# Side-chain swaps in a minibinder against ScpB

The starting design is a 74-residue minibinder of three helices, set against the SMC-Scp complex subunit ScpB from Acidobacteriota.

Target sequence, possibly a single domain of the protein: MALVEALIFVADEPITAKLLAEVLDEERESIEAAIEEVVREYAERGSGLQLREIAGGWQLATRTELHDDVRKFLRTRPSAKLSLASLETLAVIAYKQPVTVPEILEIRGVQSASAIKTLLDKRLIVAKGRKEAVGRPMMYGTSKEFLVQFGLKDLSELPSIEDFEDLVQ

Starting binder sequence: SRERLVRELRRLIRARLRRWRERYPGIPDEDLELVVALEVAGDVRDWPSEDGRPPFSDEEIERMVREVLAELQR

In silico complex, binder last:
Amino acid sequence: MALVEALIFVADEPITAKLLAEVLDEERESIEAAIEEVVREYAERGSGLQLREIAGGWQLATRTELHDDVRKFLRTRPSAKLSLASLETLAVIAYKQPVTVPEILEIRGVQSASAIKTLLDKRLIVAKGRKEAVGRPMMYGTSKEFLVQFGLKDLSELPSIEDFEDLVQ
Amino acid sequence: SRERLVRELRRLIRARLRRWRERYPGIPDEDLELVVALEVAGDVRDWPSEDGRPPFSDEEIERMVREVLAELQR
């Protein structure tokens, strides 16, 4: 249990129960039980942190009910990572994926091309295959890194578009 | 050969530049260059190469788009 917590803390990305079981030479079920105990302990003591399933693995994160306050703090710092235009374009891709570049630009306008490039450079979106249409254009969608950066278990946790913009600000 | 791929890439870029300018006549050059570069990068992603990697980097494509656009404006 304490070792499981420590390994999750030092990792720079979500860790699967499978990897923890392999590293620790333990049964996966035992690792999952240890993870559940850590989840319960963080919740019971009212910690500002929680252990959450993110992108198919486990990672320490801030508590959900504190996200508005955490978001407010981060907005007052000069370290904003994505422009509003990039976030709005990311929202379109997240909710309409798989989508082609022309389709994104029809929704957001051609000025959003720089946002698409930024999202690719940051690996928040990736190629998802070719559309069966004239020209077989490449389609794009969100990456695993998108799930990690926004603290989502999987795409089913995407909120409404309006709430999404508040979440990523 | 790579020389043939370069000729085909430049031809594709020229066609895309004209098509996007026709659709959006007031498009700023910077936006036009990025749109075409993004679209072309997707189109050529699976063109043949020696090691299965894309035959052109995003940087090479962006540079070539700028070159072709400059040629078309003369």
């Amino acid at each position: 249990m304490a070792l499981v917590e420590a390994l999750i803390f030092v990792a720079d990305e979500p860790i699967t129960a499978k990897l923890l079981a392999e590293v620790l030479d333990e049964e996966r079920e035992s690792i999952e039980a240890a993870i559940e105990e850590v989840v319960r302990e963080y919740a019971e003591r009212g910690s500002g942190l929680q252990l959450r399933e993110i992108a198919g693995g486990w990672q320490l994160a801030t508590r959900t009910e504190l996200h508005d306050d955490v978001r407010k703090f981060l907005r007052t710092r000069p370290s904003a990572k994505l422009s509003l235009a990039s976030l709005e374009t990311l929202a379109v891709i997240a909710y309409k994926q798989p989508v082609t570049v022309p389709e994104i630009l029809e929704i957001r306008g051609v000025q959003s091309a720089s946002a698409i490039k930024t999202l690719l450079d940051k690996r928040l979106i990736v190629a998802k295959g070719r559309k069966e249409a004239v020209g077989r254009p490449m389609m794009y969608g969100t990456s695993k890194e998108f799930l990690v950066q926004f603290g989502l278990k999987d795409l089913s946790e995407l909120p409404s578009i309006e709430d999404f913009e508040d979440l990523v600000q | 050969s790579r020389e043939r791929l370069v000729r085909e890439l430049r031809r594709l870029i020229r066609a895309r530049l004209r098509r996007w300018r026709e659709r959006y006549p007031g498009i700023p050059d910077e936006d036009l260059e990025l749109v075409v570069a993004l679209e072309v990068a997707g189109d050529v992603r699976d063109w043949p190469s020696e090691d299965g990697r894309p035959p052109f980097s995003d940087e090479e494509i962006e540079r070539m788009v700028r070159e072709v656009l400059a040629e078309l404006q003369r």

The binder lies across a helical patch of the target and reaches a neighbouring region of loop and strand. All target residues discussed here are numbered above 100, and lower numbers belong to the binder.

From helix 1, W20 rests on the target's P102, L105 and V110, while R23 forms a salt bridge with E106. Y24 and I27, in the following loop, both meet V110. Along helix 2, L34 lies against S114, V35 against L105, and L38 against A113 and I116. Further on, the backbones of G42 and D43 hydrogen-bond to the target's R130, D46 pairs with its charge, and R45 leans on A127 and M138. Helix 3 adds a salt bridge from E62 to K117.

Every structure and effect described here is computed rather than measured, by comparing predicted interfaces.

## V35A

For the V35A variant, we'd expect binding to be stronger than the starting design's. The helix 2 valine presses on the target's L105, whereas alanine only grazes L105 and A113. Less contact does not itself explain a gain, but alanine suits a helix well and may let this one settle more comfortably. This design becomes the running best.

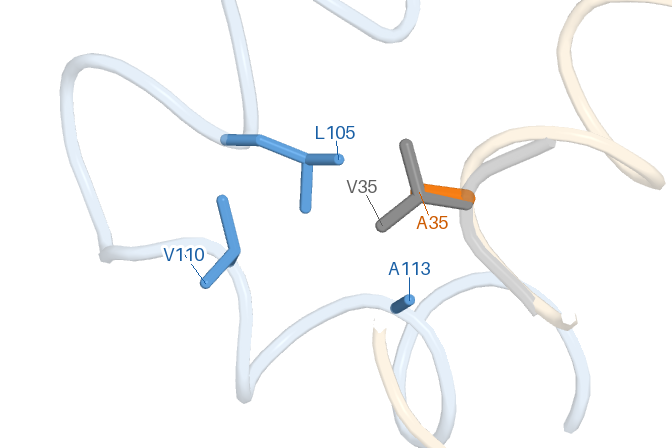
V35A beside target residues L105, V110 and A113, with the old side chain in gray, the new one in orange and the target's residues in blue. Only one of the repeated predictions is pictured each time, with dashes for its possible hydrogen bonds; the text counts only contacts that most of the models share.

## W20F + Y24F + L38I

Given W20F + Y24F + L38I, the model would expect greatly improved binding. F20 keeps P102 and L105 and exchanges V110 for V101. F24 extends beyond the tyrosine's V110 contact to P102, L105 and E106. I38 holds I116 and K117, where the leucine of the running best also reaches V101 and A113.

Elsewhere, R23 gains P102, L34 gains K117 and D43 forms a salt bridge with R130, while D31 leaves Q111 and R45 draws back from M138. Rings without polar groups plausibly suit this largely nonpolar patch, although no swap can be credited alone. All three are carried forward.

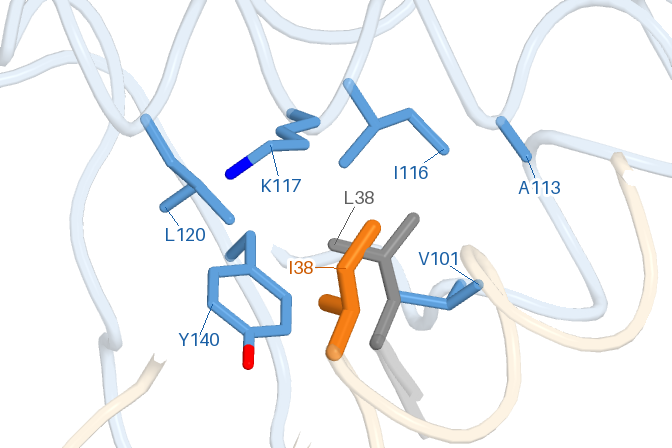
L38I among target residues V101, A113, I116, K117, L120 and Y140.

## I27L

The I27L swap is predicted to reduce affinity for the target. Either side chain at this loop position meets V110, but with leucine the binder's P28 moves onto V110 and F24 loses it. Shifting the side chain's branch point may disturb the aromatic packing, and a new salt bridge from D58 to K117 apparently does not compensate. Isoleucine stays.

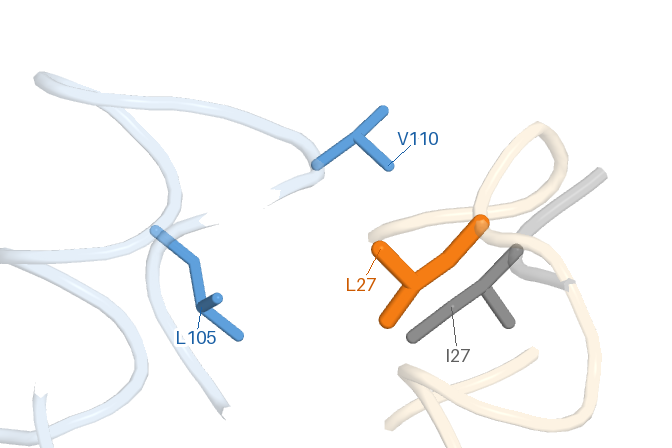
I27L next to the target's L105 and V110.

## D31E + A35T + I38L

The computed effect of D31E + A35T + I38L on binding is strongly negative. In the running best, these helix 2 positions face V110, the L105 and A113 surface, and I116 with K117, respectively. The variant cannot be placed reliably, so its contacts are unknown. Threonine restores a valine-like branch at position 35, which may contribute. None of the swaps is kept.

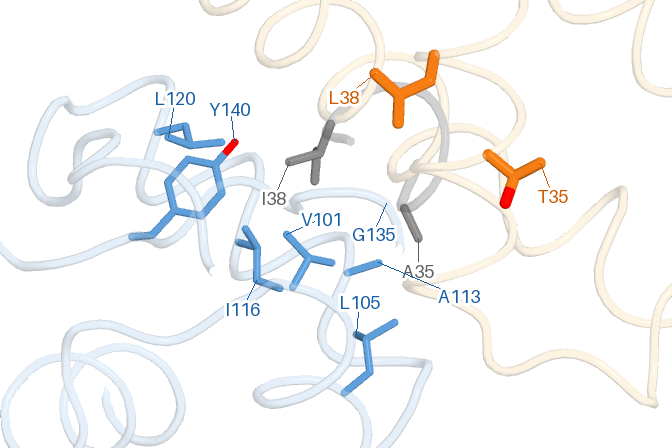
I38L and A35T, laid onto the earlier design's pose, near target residues V101, L105, A113 and I116.

## F24Y + D31E + I38L

It would seem from the prediction that F24Y + D31E + I38L leaves affinity much lower. Yet hydrogen bonds appear: Y24 bonds to E106 and the backbone of P102, and E31, moving from V110 to Q111, bonds to S114 and the backbones of A113 and S114. L38 trades K117 for V101.

Meanwhile, F20 loses V101 and P102, and R23 loses P102. Polar groups must shed water to pair up, so the new bonds may be poor compensation for that lost packing. The running best stands.

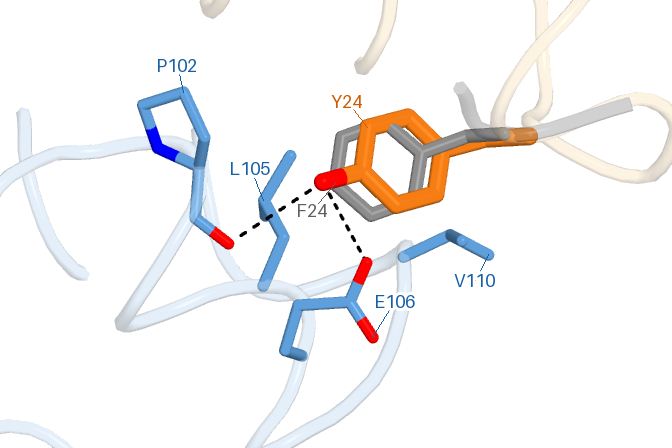
F24Y with the target's P102, L105, E106 and V110.

## D31K + D43E + E62W

For D31K + D43E + E62W, we'd expect weaker binding than the running best's. K31 leaves V110 to lie on Q111 and hydrogen-bond to S114. E43 retains the backbone bond to R130 but not the salt bridge, and W62 finds no lasting partner in place of K117. Losing these charge pairs is a plausible cost, and the design is set aside.

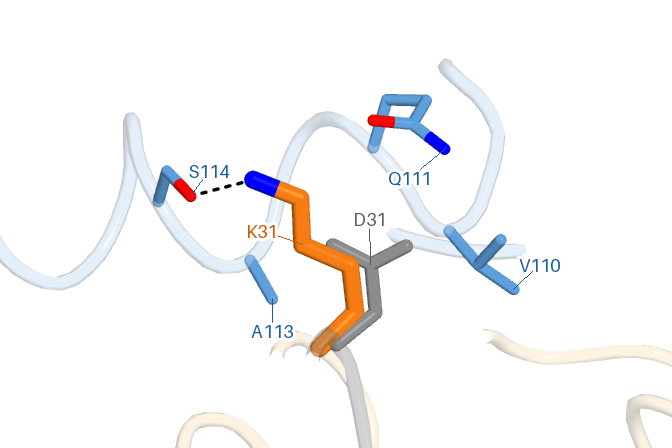
D31K near target residues V110, Q111, A113 and S114.

## R16E + R19H + E62Q

Given R16E + R19H + E62Q, the model would expect sharply diminished binding. The helix 1 arginines only brush the target's loop at V134 and G135, while E62 pairs with K117. No dependable arrangement emerges for the variant. Altered charge could matter, but the contacts cannot identify the cause. The swaps are dropped.

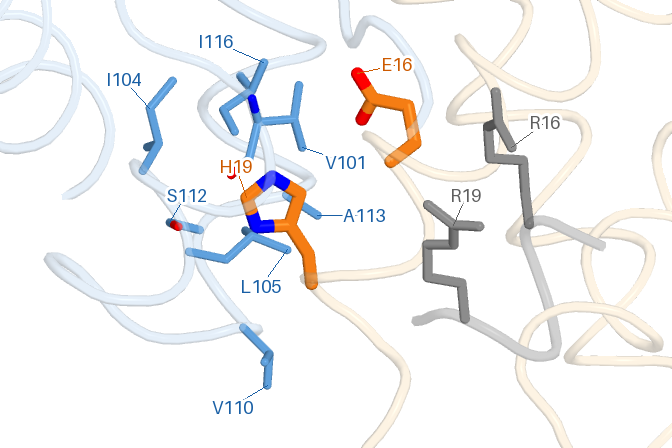
R19H and R16E, laid onto the earlier design's pose, with target residues including V101, L105, V110 and A113.

## D31K + L34N + E39R

The D31K + L34N + E39R combination greatly reduces predicted affinity, and leaves the binder's position uncertain. In the running best, D31 meets V110, L34 covers A113, S114 and K117, and E39 skims V101, P102, P137 and M138. Asparagine is polar and a poorer helix former than leucine, so it may undermine helix 2, though either charge reversal could also contribute. Nothing is carried forward.

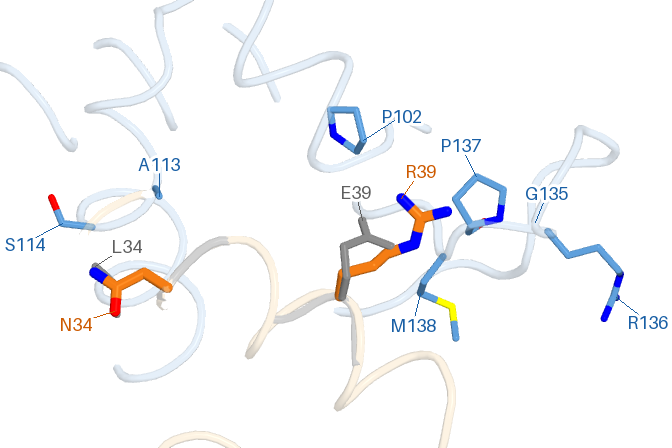
E39R and L34N, laid onto the earlier design's pose, with the target's P102, A113, S114, P137 and M138.

## D31H + E39M + R45W

The modelled effect of D31H + E39M + R45W is strongly negative. All three swaps remove charges from helix 2, and the last puts a bulky ring where arginine only lightly touches A127 and M138. Without a trustworthy structure of the complex, the contacts offer no explanation. The running best is unchanged.

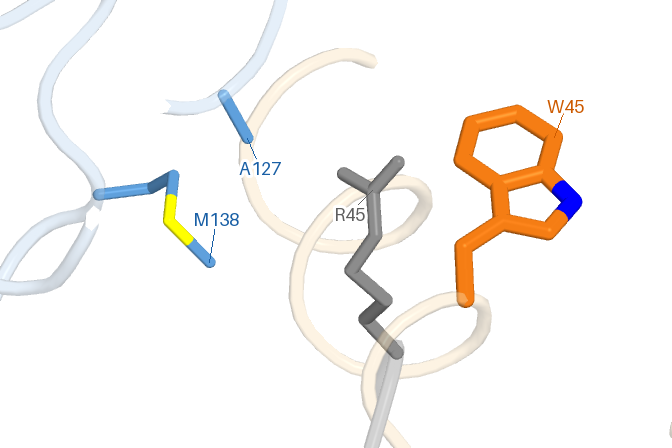
R45W, laid onto the earlier design's pose, beside target residues A127 and M138.

## A35G

It would seem that A35G leaves predicted affinity lower. Glycine grazes V101 and A113 instead of L105 and A113, while E39 gains P102 and F20 loses V101. Since alanine also outperforms valine here, a methyl group may be the useful compromise, supporting the helix better than glycine while taking little room. Alanine stays.

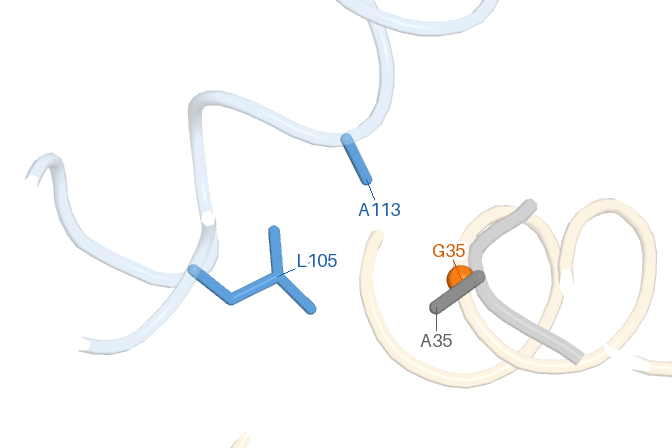
A35G facing the target's L105 and A113.

## L34Q + A35S + E62K

For L34Q + A35S + E62K, we'd expect binding to be far weaker than the running best's. The model finds no convincing placement. Polar groups at positions 34 and 35 probably fit poorly around the target's A113, and K62 would offer K117 a like charge in place of a salt bridge. These possibilities cannot be separated, and none of the swaps is kept.

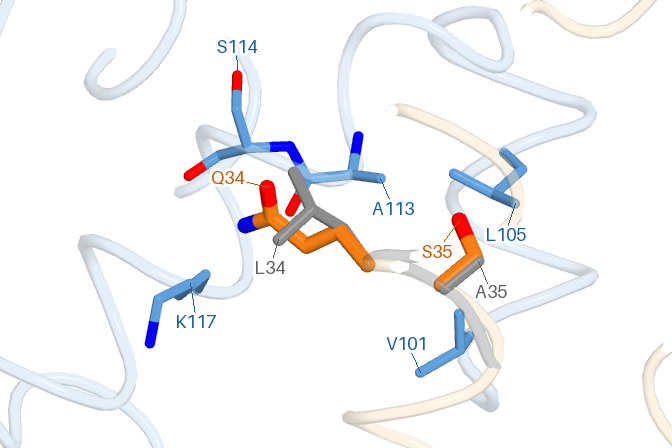
L34Q and A35S, laid onto the earlier design's pose, near target residues L105, A113, S114 and K117.

## F20P

Given F20P, the model would expect severely diminished binding, with no reliable bound arrangement. The swap removes the ring that covers V101, P102 and L105. Proline also lacks the backbone NH needed within a helix, so the loss may reflect a distorted helix 1 as well as missing packing. Phenylalanine stays.

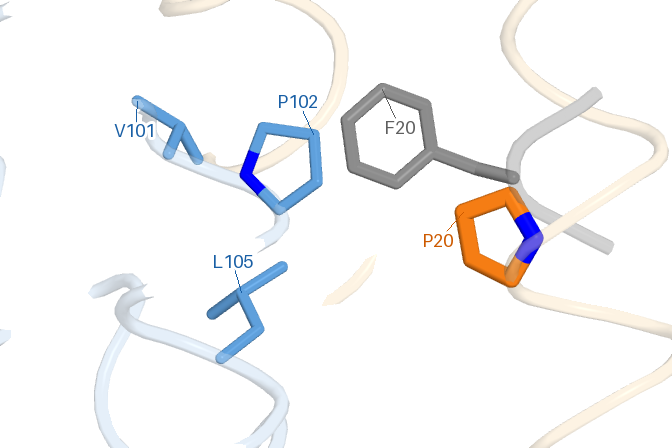
F20P with the target's V101, P102 and L105.

## I27L + P28H + E39K

The I27L + P28H + E39K combination is predicted to reduce affinity greatly. It alters the binder's loop beside V110 and reverses a helix 2 charge near P137 and M138. The resulting geometry is too uncertain to read. I27L is unfavorable alone, and the larger loss suggests that the other swaps add to the cost. The design is set aside.

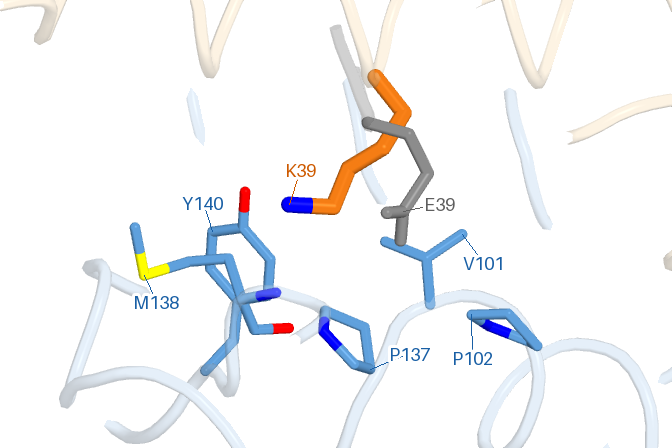
E39K, laid onto the earlier design's pose, among target residues V101, P102, P137, M138 and Y140.

## D43N

The computed effect of D43N on binding is strongly negative. Asparagine has nearly the shape of aspartate, and both its backbone and its side chain hydrogen-bond to R130, but the salt bridge disappears. With D46 only just reaching R130 in the running best, the swap probably leaves that arginine without a close charged partner. It is not kept.

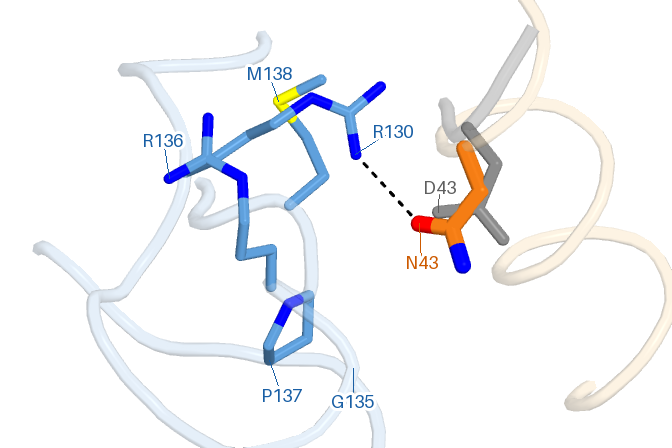
D43N beside the target's R130 and residues G135 to M138.

## R19S + I38L + D43P

It would seem that R19S + I38L + D43P leaves modelled affinity far lower. S19 gives up a faint contact with V134 and G135, while L38 adds A113 and a backbone hydrogen bond to Y140. P43 merely rests against R130, losing both the salt bridge and the backbone bond, and G42 loses its bond to R130 too. That stripped polar network, perhaps with proline straining helix 2, is a likely cause. The running best stands.

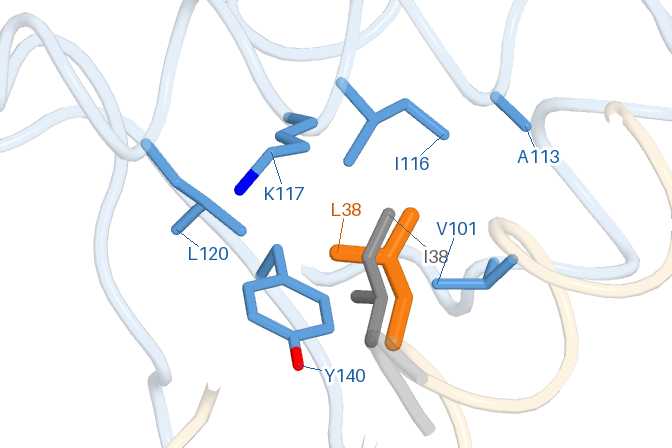
I38L with target residues V101, A113, I116, K117, L120 and Y140.

## A15E + D43Q + D46E

For A15E + D43Q + D46E, we'd expect stronger binding than the running best's. Q43 lies along R130 and hydrogen-bonds to it, while E46, longer than the aspartate it replaces, takes over the salt bridge and also meets M138. E39 gains P137 and a hydrogen bond to the backbone of M138, although the backbone bonds from positions 42 and 43 to R130 are lost. Position 15 in helix 1 has no steady contact before or after.

A neutral residue at 43 thus appears acceptable when another position supplies the charge, though the individual contributions are not isolated. All three swaps are carried forward.

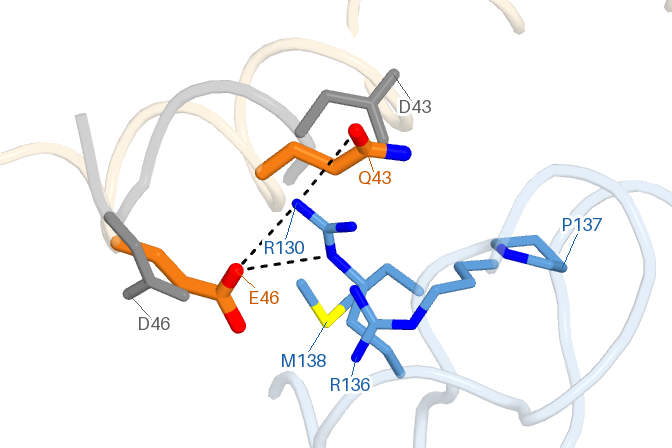
D43Q and D46E with the target's R130, R136, P137 and M138.

## Q43W

Given Q43W, the model would expect diminished binding. Tryptophan lies against R130 and R136 but gives up glutamine's hydrogen bond. The bonds from R16 to the backbone of G135 and from E39 to that of M138 also vanish, suggesting that the large ring disturbs this polar region. Glutamine stays.

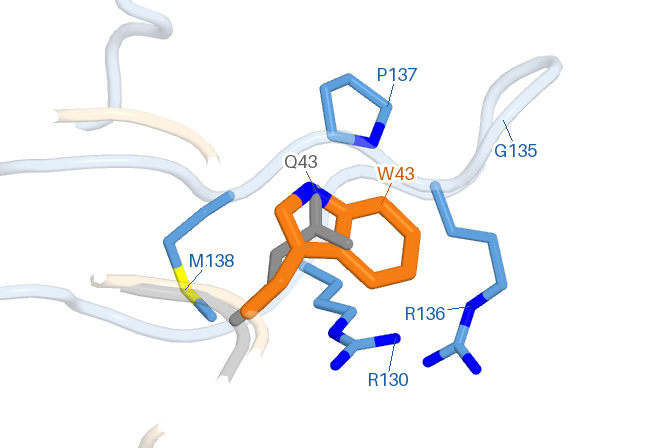
Q43W beside target residues R130 and G135 to M138.

## The resulting design

The best design overall carries A15E + W20F + Y24F + V35A + L38I + D43Q + D46E. It is predicted to bind far better than the starting design, and its interface is modelled with confidence.

Final binder sequence: SRERLVRELRRLIRERLRRFRERFPGIPDEDLELAVAIEVAGQVREWPSEDGRPPFSDEEIERMVREVLAELQR

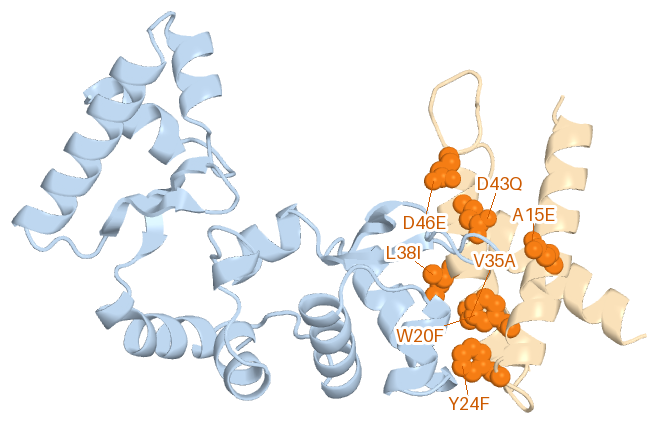
The whole final complex, with the target in pale blue, the binder in pale orange and the side chains that differ from the start as orange spheres.

## What ScpB wants from a binder

The predictions favor nonpolar cover for the target's helical patch. Phenylalanines at binder positions 20 and 24 span V101, P102, L105 and V110, flanked by I27 on V110 and by R23 paired with E106. On helix 2, they favor aliphatic side chains at 34 and 38, leucine and isoleucine respectively, against A113, S114, I116 and K117, with a small alanine at 35.

At the target's R130, they favor an acidic side chain within salt-bridge reach, best supplied here by E46 beside a hydrogen-bonding Q43. R16 and E39 secure the nearby target backbone. Helix 3 is less clearly useful, since the final interface lacks the E62 salt bridge and places D58 near the like charge of D121.

The predictions disfavor leaving R130 without a charged partner, along with proline at 20, leucine at 27, glycine or valine at 35, and tryptophan at 43. Polar residues at 34 and positive ones at 39 also look unpromising, though they appear only in combined swaps. Extra hydrogen bonds seem a poor bargain when they come with the loss of aromatic packing.